The binder covers a largely helical surface of a helix-turn-helix protein from Ruminobacter, where aromatic and aliphatic side chains lie among charged ones and adjoining loops expose their backbone. All structures and binding effects here are computed predictions, with no experimental measurement behind them.

Target: MNNSAIGKSWDEVRAELFTPQELKEMESRVKLMHAIADARKKKGLSQRELEKISGVSQPVIARMEKGDINAKIDTIMKIIIALGGELSVTF

Starting minibinder, 87 residues: MTLLEILEAVLEEADDEPRANQLLDAAESEIERLRDGAETEAEYEAYYKILSDIYELNFLISRGEISLETAAAFLIDEVREAEEELR

A model of the two together, with the target as the first chain:
Amino acid sequence: MNNSAIGKSWDEVRAELFTPQELKEMESRVKLMHAIADARKKKGLSQRELEKISGVSQPVIARMEKGDINAKIDTIMKIIIALGGELSVTF
Amino acid sequence: MTLLEILEAVLEEADDEPRANQLLDAAESEIERLRDGAETEAEYEAYYKILSDIYELNFLISRGEISLETAAAFLIDEVREAEEELR
Repeated sequence: MNNSAIGKSWDEVRAELFTPQELKEMESRVKLMHAIADARKKKGLSQRELEKISGVSQPVIARMEKGDINAKIDTIMKIIIALGGELSVTF
Repeated sequence: MTLLEILEAVLEEADDEPRANQLLDAAESEIERLRDGAETEAEYEAYYKILSDIYELNFLISRGEISLETAAAFLIDEVREAEEELR
């Protein structure tokens, strides 16, 4: 297999594969995942400790922090509240 | 293993999906470590960007929209470019 076969960066491919709206949705998801992971670490909480506080299972927290699930808003809110945060929306 | 060696192993083990996933998880952890240990803003931002791209790629992998092999190839290029620019 030849690594040069792609010939394009992920930034270039992303721009070709997704509409501007889809890119904005991805960007927003990424920002949320960074914020949740950073907040947990700043509080010195393990994922298992966050599980106890939030009621969300550790495997789900781990997958959320990796960005590899389409988490329900209810799940996201439990985690945000457990971390002492609040969700706000800017228009 | 260096970050590049881990990512290259993902390509080599692509047919062994559980192993390739384990290696990709290890690469993500190493990128996170490099970001958190960054000594300059440029270094921090480079690894923050790669970590952001992994989050996007993980989501697409989970939906079956991109393969582990293709994702690893993108990440290898990004890491090589970052290491070259940070040299």

Each step changes the parent, meaning the best binder so far. Changed positions always belong to the binder.

Step 1. What happens with F to Y at position 59 and T to Y at position 70?

Result: The pair is predicted to be tolerated, and the parent stays. On helix 3, Y59 still rests against target R29 but trades target I69 and N70 for G67. On helix 4, Y70 makes fuller contact with target I6, without overall benefit.

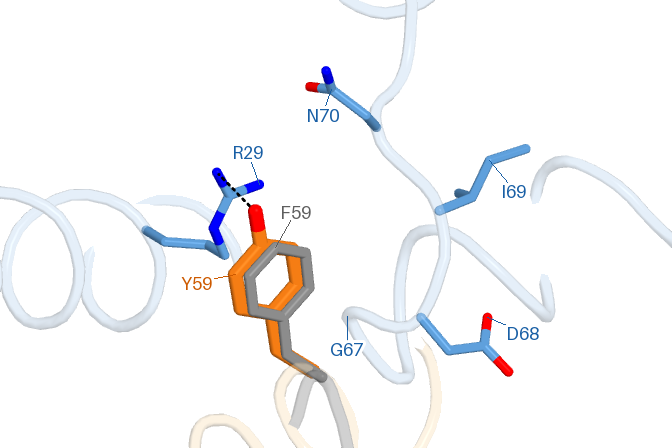
F to Y at position 59 near target R29 and G67 to N70, with the old side chain gray, the new orange and target residues blue. In every panel, a dashed line is a polar contact in that particular model; the text goes by what most predictions agree on, which may be fewer bonds.

Step 2. What about Y to N at position 48 and S to L at position 52?

Result: This is predicted to be damaging. In the parent, Y48 lies against target H34 and S52 hydrogen-bonds to it. The variant cannot be placed reliably, so disruption there is only an inference.

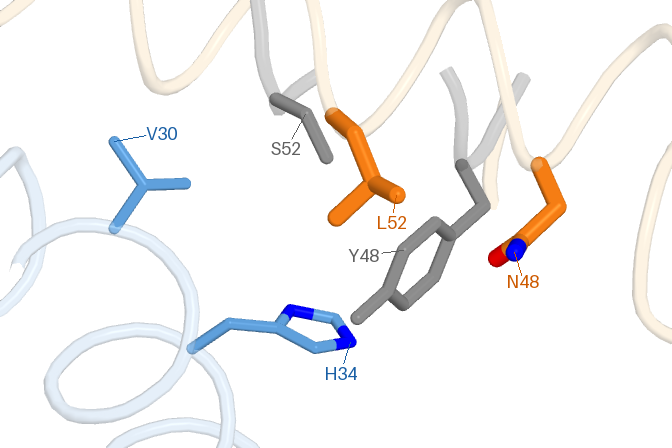
S to L at position 52 and Y to N at position 48, near target V30 and H34.

Step 3. How do S to D at position 29 and E to S at position 45 fare?

Result: They are predicted to be neutral and are not kept. Neither position consistently touches the target, before or after.

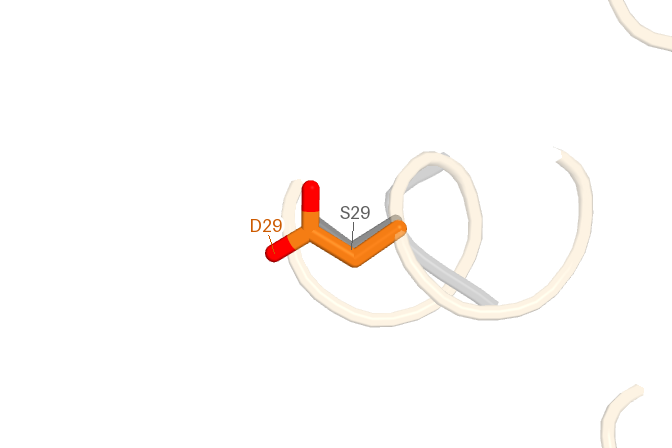
S to D at position 29, with no target residue close enough to draw.

Step 4. What follows from E to Y at position 13 and F to N at position 59?

Result: The combination is predicted to be severely damaging. It removes the ring that meets target R29, I69 and N70, while E13 lies off the interface. Without a dependable structure, the cause remains open.

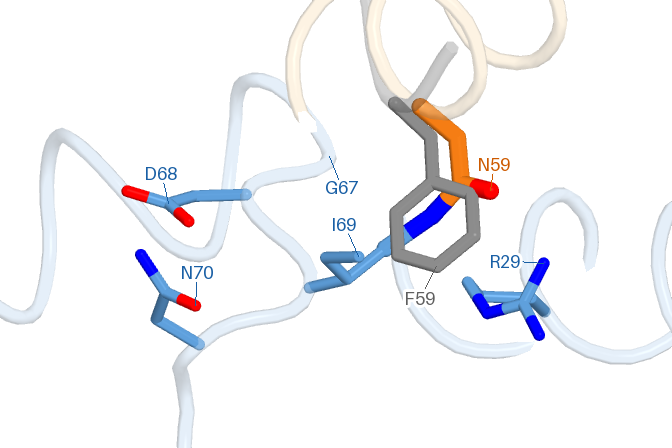
F to N at position 59, near target R29 and G67 to N70.

Step 5. What about K to T at position 49 and E to Y at position 69?

Result: This is predicted to be highly damaging, and the binder's placement becomes uncertain. Losing the salt bridge from K49 to target D11 may matter, though the change at E69, which only grazes target M1, could contribute.

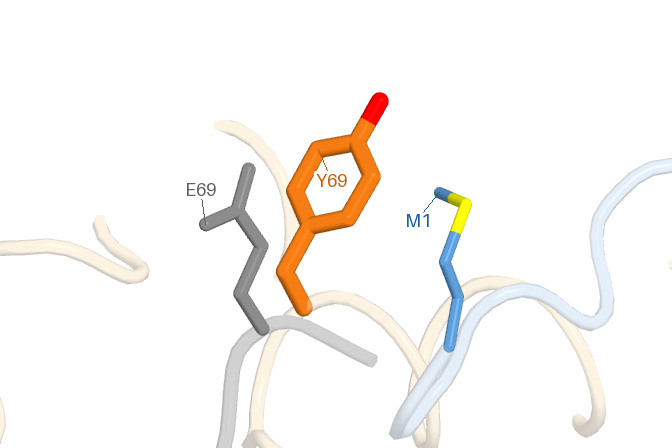
E to Y at position 69, near target M1.

Step 6. How do S to N at position 52 and F to H at position 74 fare?

Result: Together they are predicted to be strongly damaging, leaving no reliable complex. The parent's F74 nestles among target I6, S9, W10 and V13, a patch that may suit polar histidine poorly. The hydrogen bond from S52 to target H34 is also at risk.

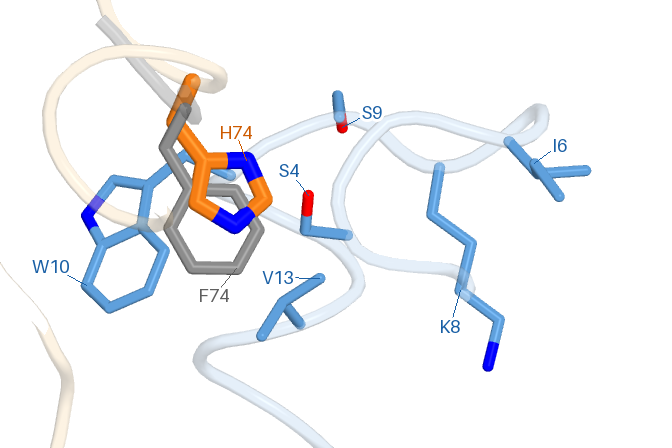
F to H at position 74, near target I6, S9, W10 and V13.

Step 7. What happens with D to P at position 36 and Y to F at position 48?

Result: The pair is predicted to be very damaging, with no trustworthy placement. D36 only brushes target K41, but proline could distort helix 2. Phenylalanine retains the ring that meets target H34 but lacks the hydroxyl. Either change could be responsible.

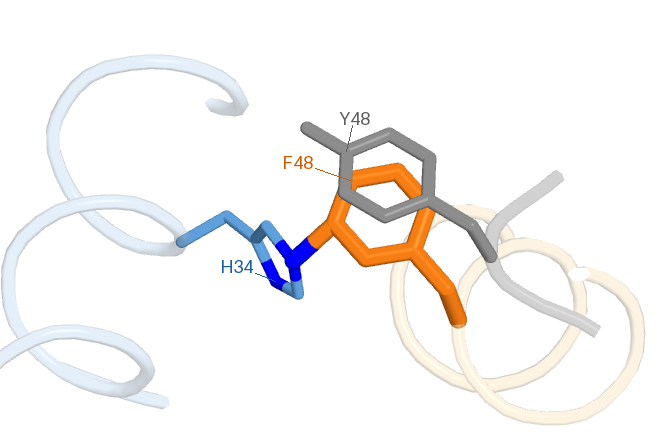
Y to F at position 48, near target H34.

Step 8. What does Y to M at position 55 do?

Result: This single change is predicted to be strongly advantageous and enters the parent. Like the tyrosine, M55 sits against target V30, M33 and H34, though here it leaves target K66. A slimmer, flexible, nonpolar side chain probably fits this patch better.

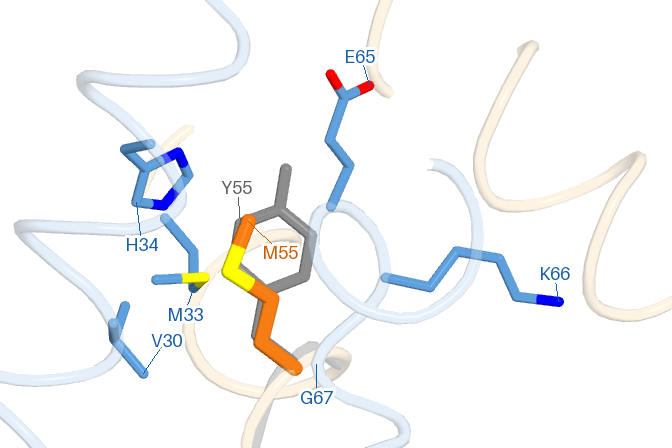
Y to M at position 55, near target V30, M33, H34 and K66.

Step 9. What about L to H at position 51 and F to E at position 59?

Result: This is predicted to be severely damaging. H51 gains a hydrogen bond to target H34, and E59 forms a salt bridge with target R29 while losing target I69 and N70. The new polar contacts may not repay the cost of shedding water.

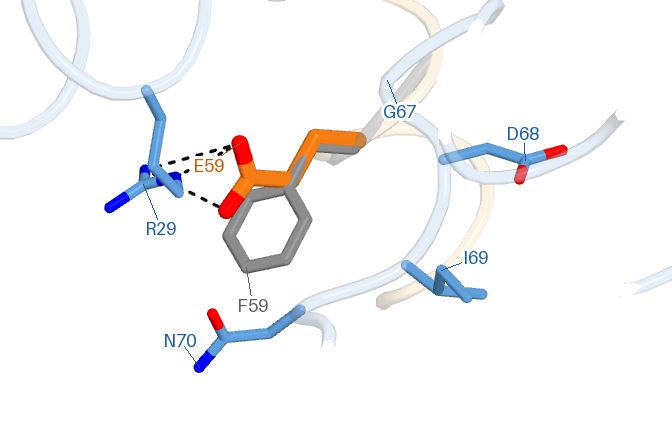
F to E at position 59, near target R29 and G67 to N70.

Step 10. What follows from E to M at position 28 and F to N at position 59?

Result: The pair is predicted to be advantageous, and both carry forward. M28 settles against target K66. N59 keeps the main-chain hydrogen bond to target G67 and replaces ring packing with hydrogen bonds to that residue's backbone and target N70. A small amide seems suited to this loop, suggesting that step 4 reflects its other change or its different parent.

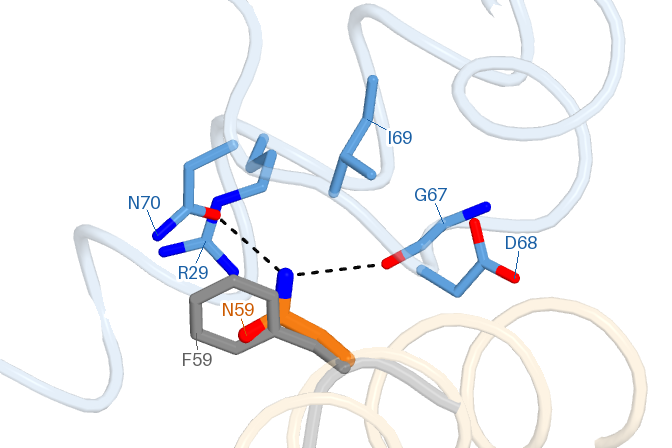
F to N at position 59, near target R29, G67 and N70.

Step 11. How do Y to S at position 48 and E to N at position 69 fare?

Result: They are predicted to be highly damaging. S48 falls short of target H34, S52 loses its hydrogen bond to that histidine, and position 69 leaves target N2. The tyrosine may help hold the histidine contacts together.

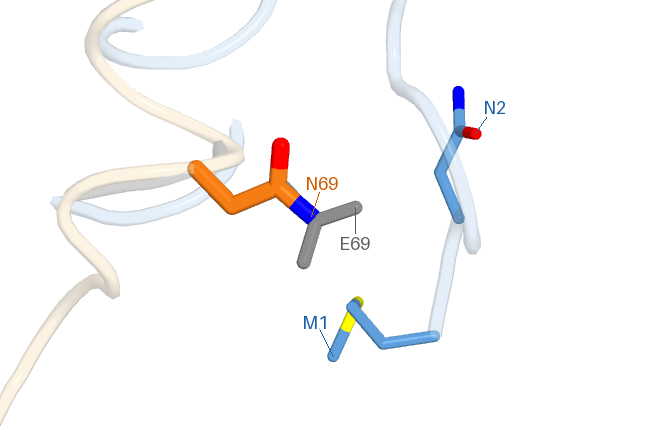
E to N at position 69, near target M1 and N2.

Step 12. What happens with D to F at position 53 and N to H at position 58?

Result: The combination is predicted to be very damaging. In the parent, D53 touches target W10, while N58 hydrogen-bonds to the backbone of target K66. Larger rings might crowd these sites, but the modelled complex is too uncertain to tell.

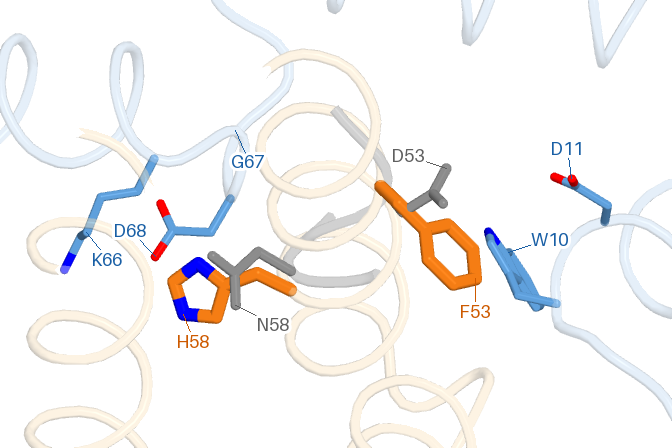
D to F at position 53 and N to H at position 58, laid onto the parent's pose near target W10, D11 and K66 to D68.

Step 13. What about E to D at position 32 and I to N at position 54?

Result: This is predicted to be advantageous and becomes the parent. D32 keeps the salt bridge to target K41, and binder D36 joins it. M55 adds contact with target M33 and G67, while M28 leaves target K66. The shorter acid may let helix 2 settle better, but N54 could contribute, although like isoleucine it only skims target K66.

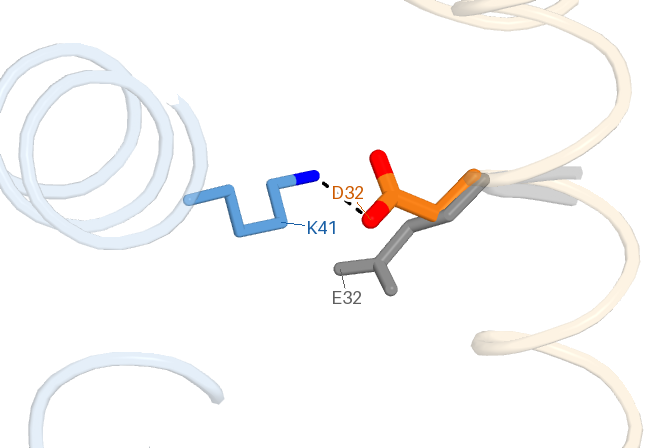
E to D at position 32, near target K41.

Step 14. What follows from L to V at position 11 and N to D at position 21?

Result: The pair is predicted to be tolerated but is not retained. Position 11 stays off the interface, and a new salt bridge from D21 to target K66 brings no evident gain.

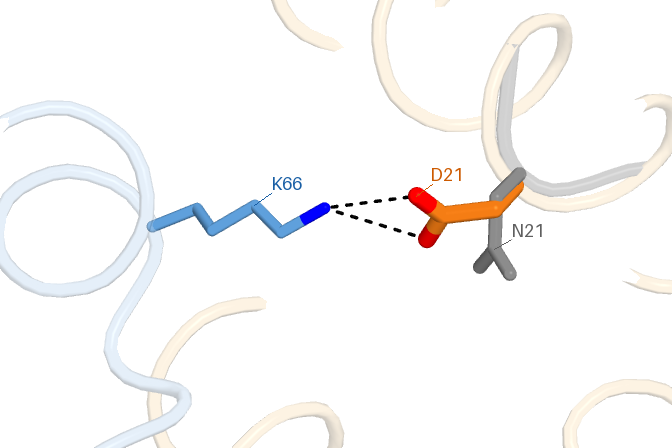
N to D at position 21, near target K66.

Step 15. How do E to F at position 56 and N to Y at position 59 fare?

Result: Together they are predicted to be strongly damaging. F56 contacts target W10, F18, L23 and M26 but forfeits the hydrogen bond to target W10 and salt bridge to target R14. Y59 reaches target M26 and R29 but loses asparagine's side-chain bonds to the loop. Added packing apparently cannot replace these polar contacts.

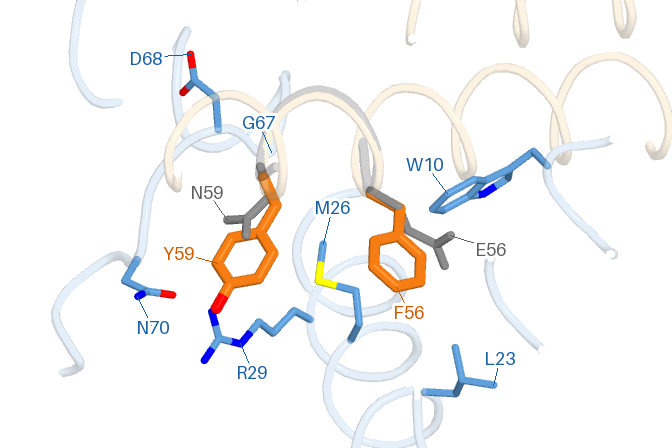
E to F at position 56 and N to Y at position 59, near target W10, M26, R29 and N70.

Step 16. What about N to D at position 21 and I to M at position 66?

Result: This is predicted to be neutral, so the parent stands. D21 again pairs with target K66, and M66 reaches target W10 from a loop, perhaps too loosely to matter.

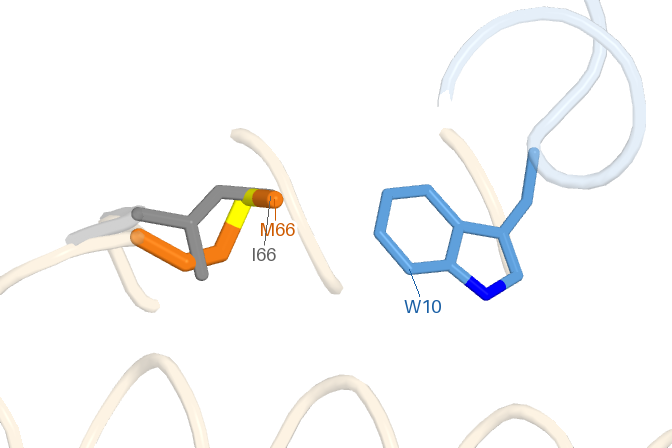
I to M at position 66, near target W10.

Step 17. What happens with T to S at position 2 and Y to K at position 48?

Result: The pair is predicted to be severely damaging. K48 loses target H34, the binder shifts, and salt bridges from R35 to target D38 and D36 to target K41 disappear. Since position 2 makes no lasting contact, losing the tyrosine is the likelier cause.

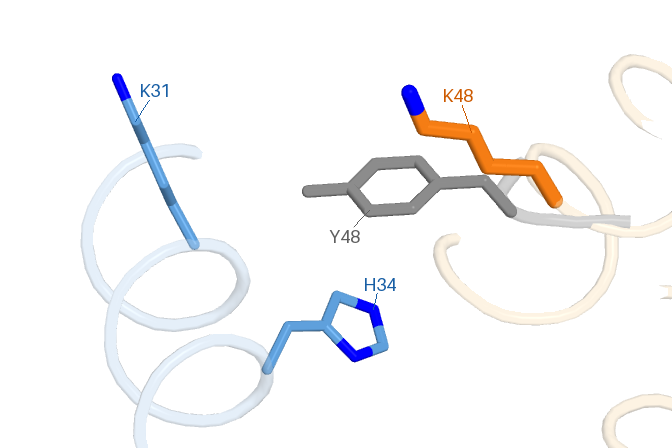
Y to K at position 48, near target K31 and H34.

Step 18. What follows from A to S at position 14 and N to D at position 21?

Result: They are predicted to be tolerated, leaving the parent in place. Position 14 remains off the interface, M55 loses target G67, and D21 again bridges to target K66. Competition from water may make that bridge worth little.

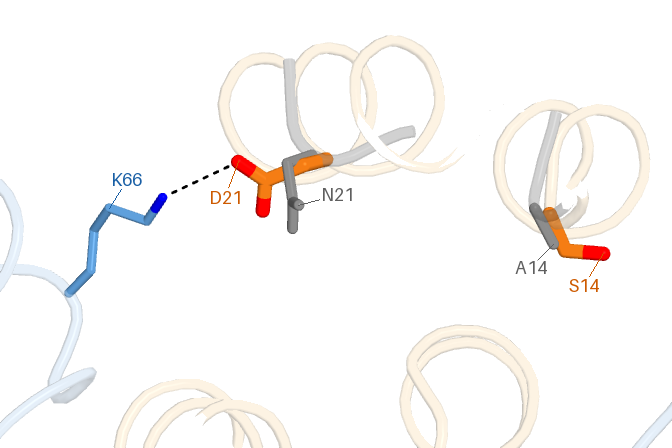
N to D at position 21 and A to S at position 14, with target K66.

The best design comes from step 13 and is predicted to be far better than the start. It carries M28, D32, N54, M55 and N59.

Final sequence: MTLLEILEAVLEEADDEPRANQLLDAAMSEIDRLRDGAETEAEYEAYYKILSDNMELNNLISRGEISLETAAAFLIDEVREAEEELR

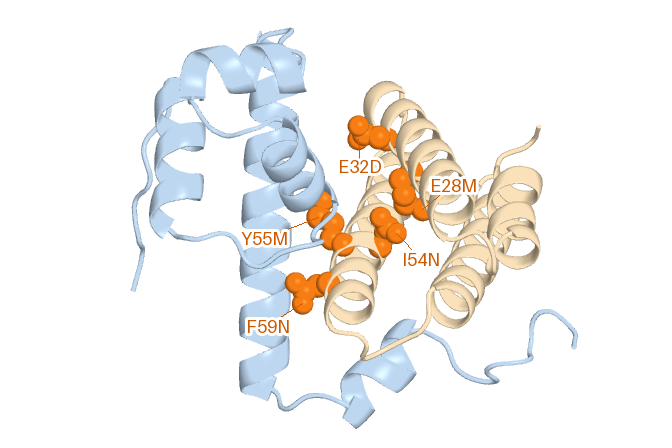
The final complex, with the target pale blue, the binder pale orange and side chains differing from the start as orange spheres.

The predictions favor an interface centred on binder helix 3. The clearest preference is flexible, nonpolar methionine at position 55, against target V30, M33 and H34. The others are inferred from paired changes: Y48 and a small hydroxyl at 52 for target H34, a base at 49 for target D11, an acid at 56 for target W10 and R14, and small amides at 58 and 59 for target K66 to N70. On the flanks, they favor aromatic F74 against target I6, W10 and V13, and short acids at 32 and 36 beside target K41. Extra contacts from positions 21, 66 and 70 appear to add little. They disfavor replacing Y48, putting proline in helix 2, and exchanging helix 3's well-placed polar side chains for bulky rings.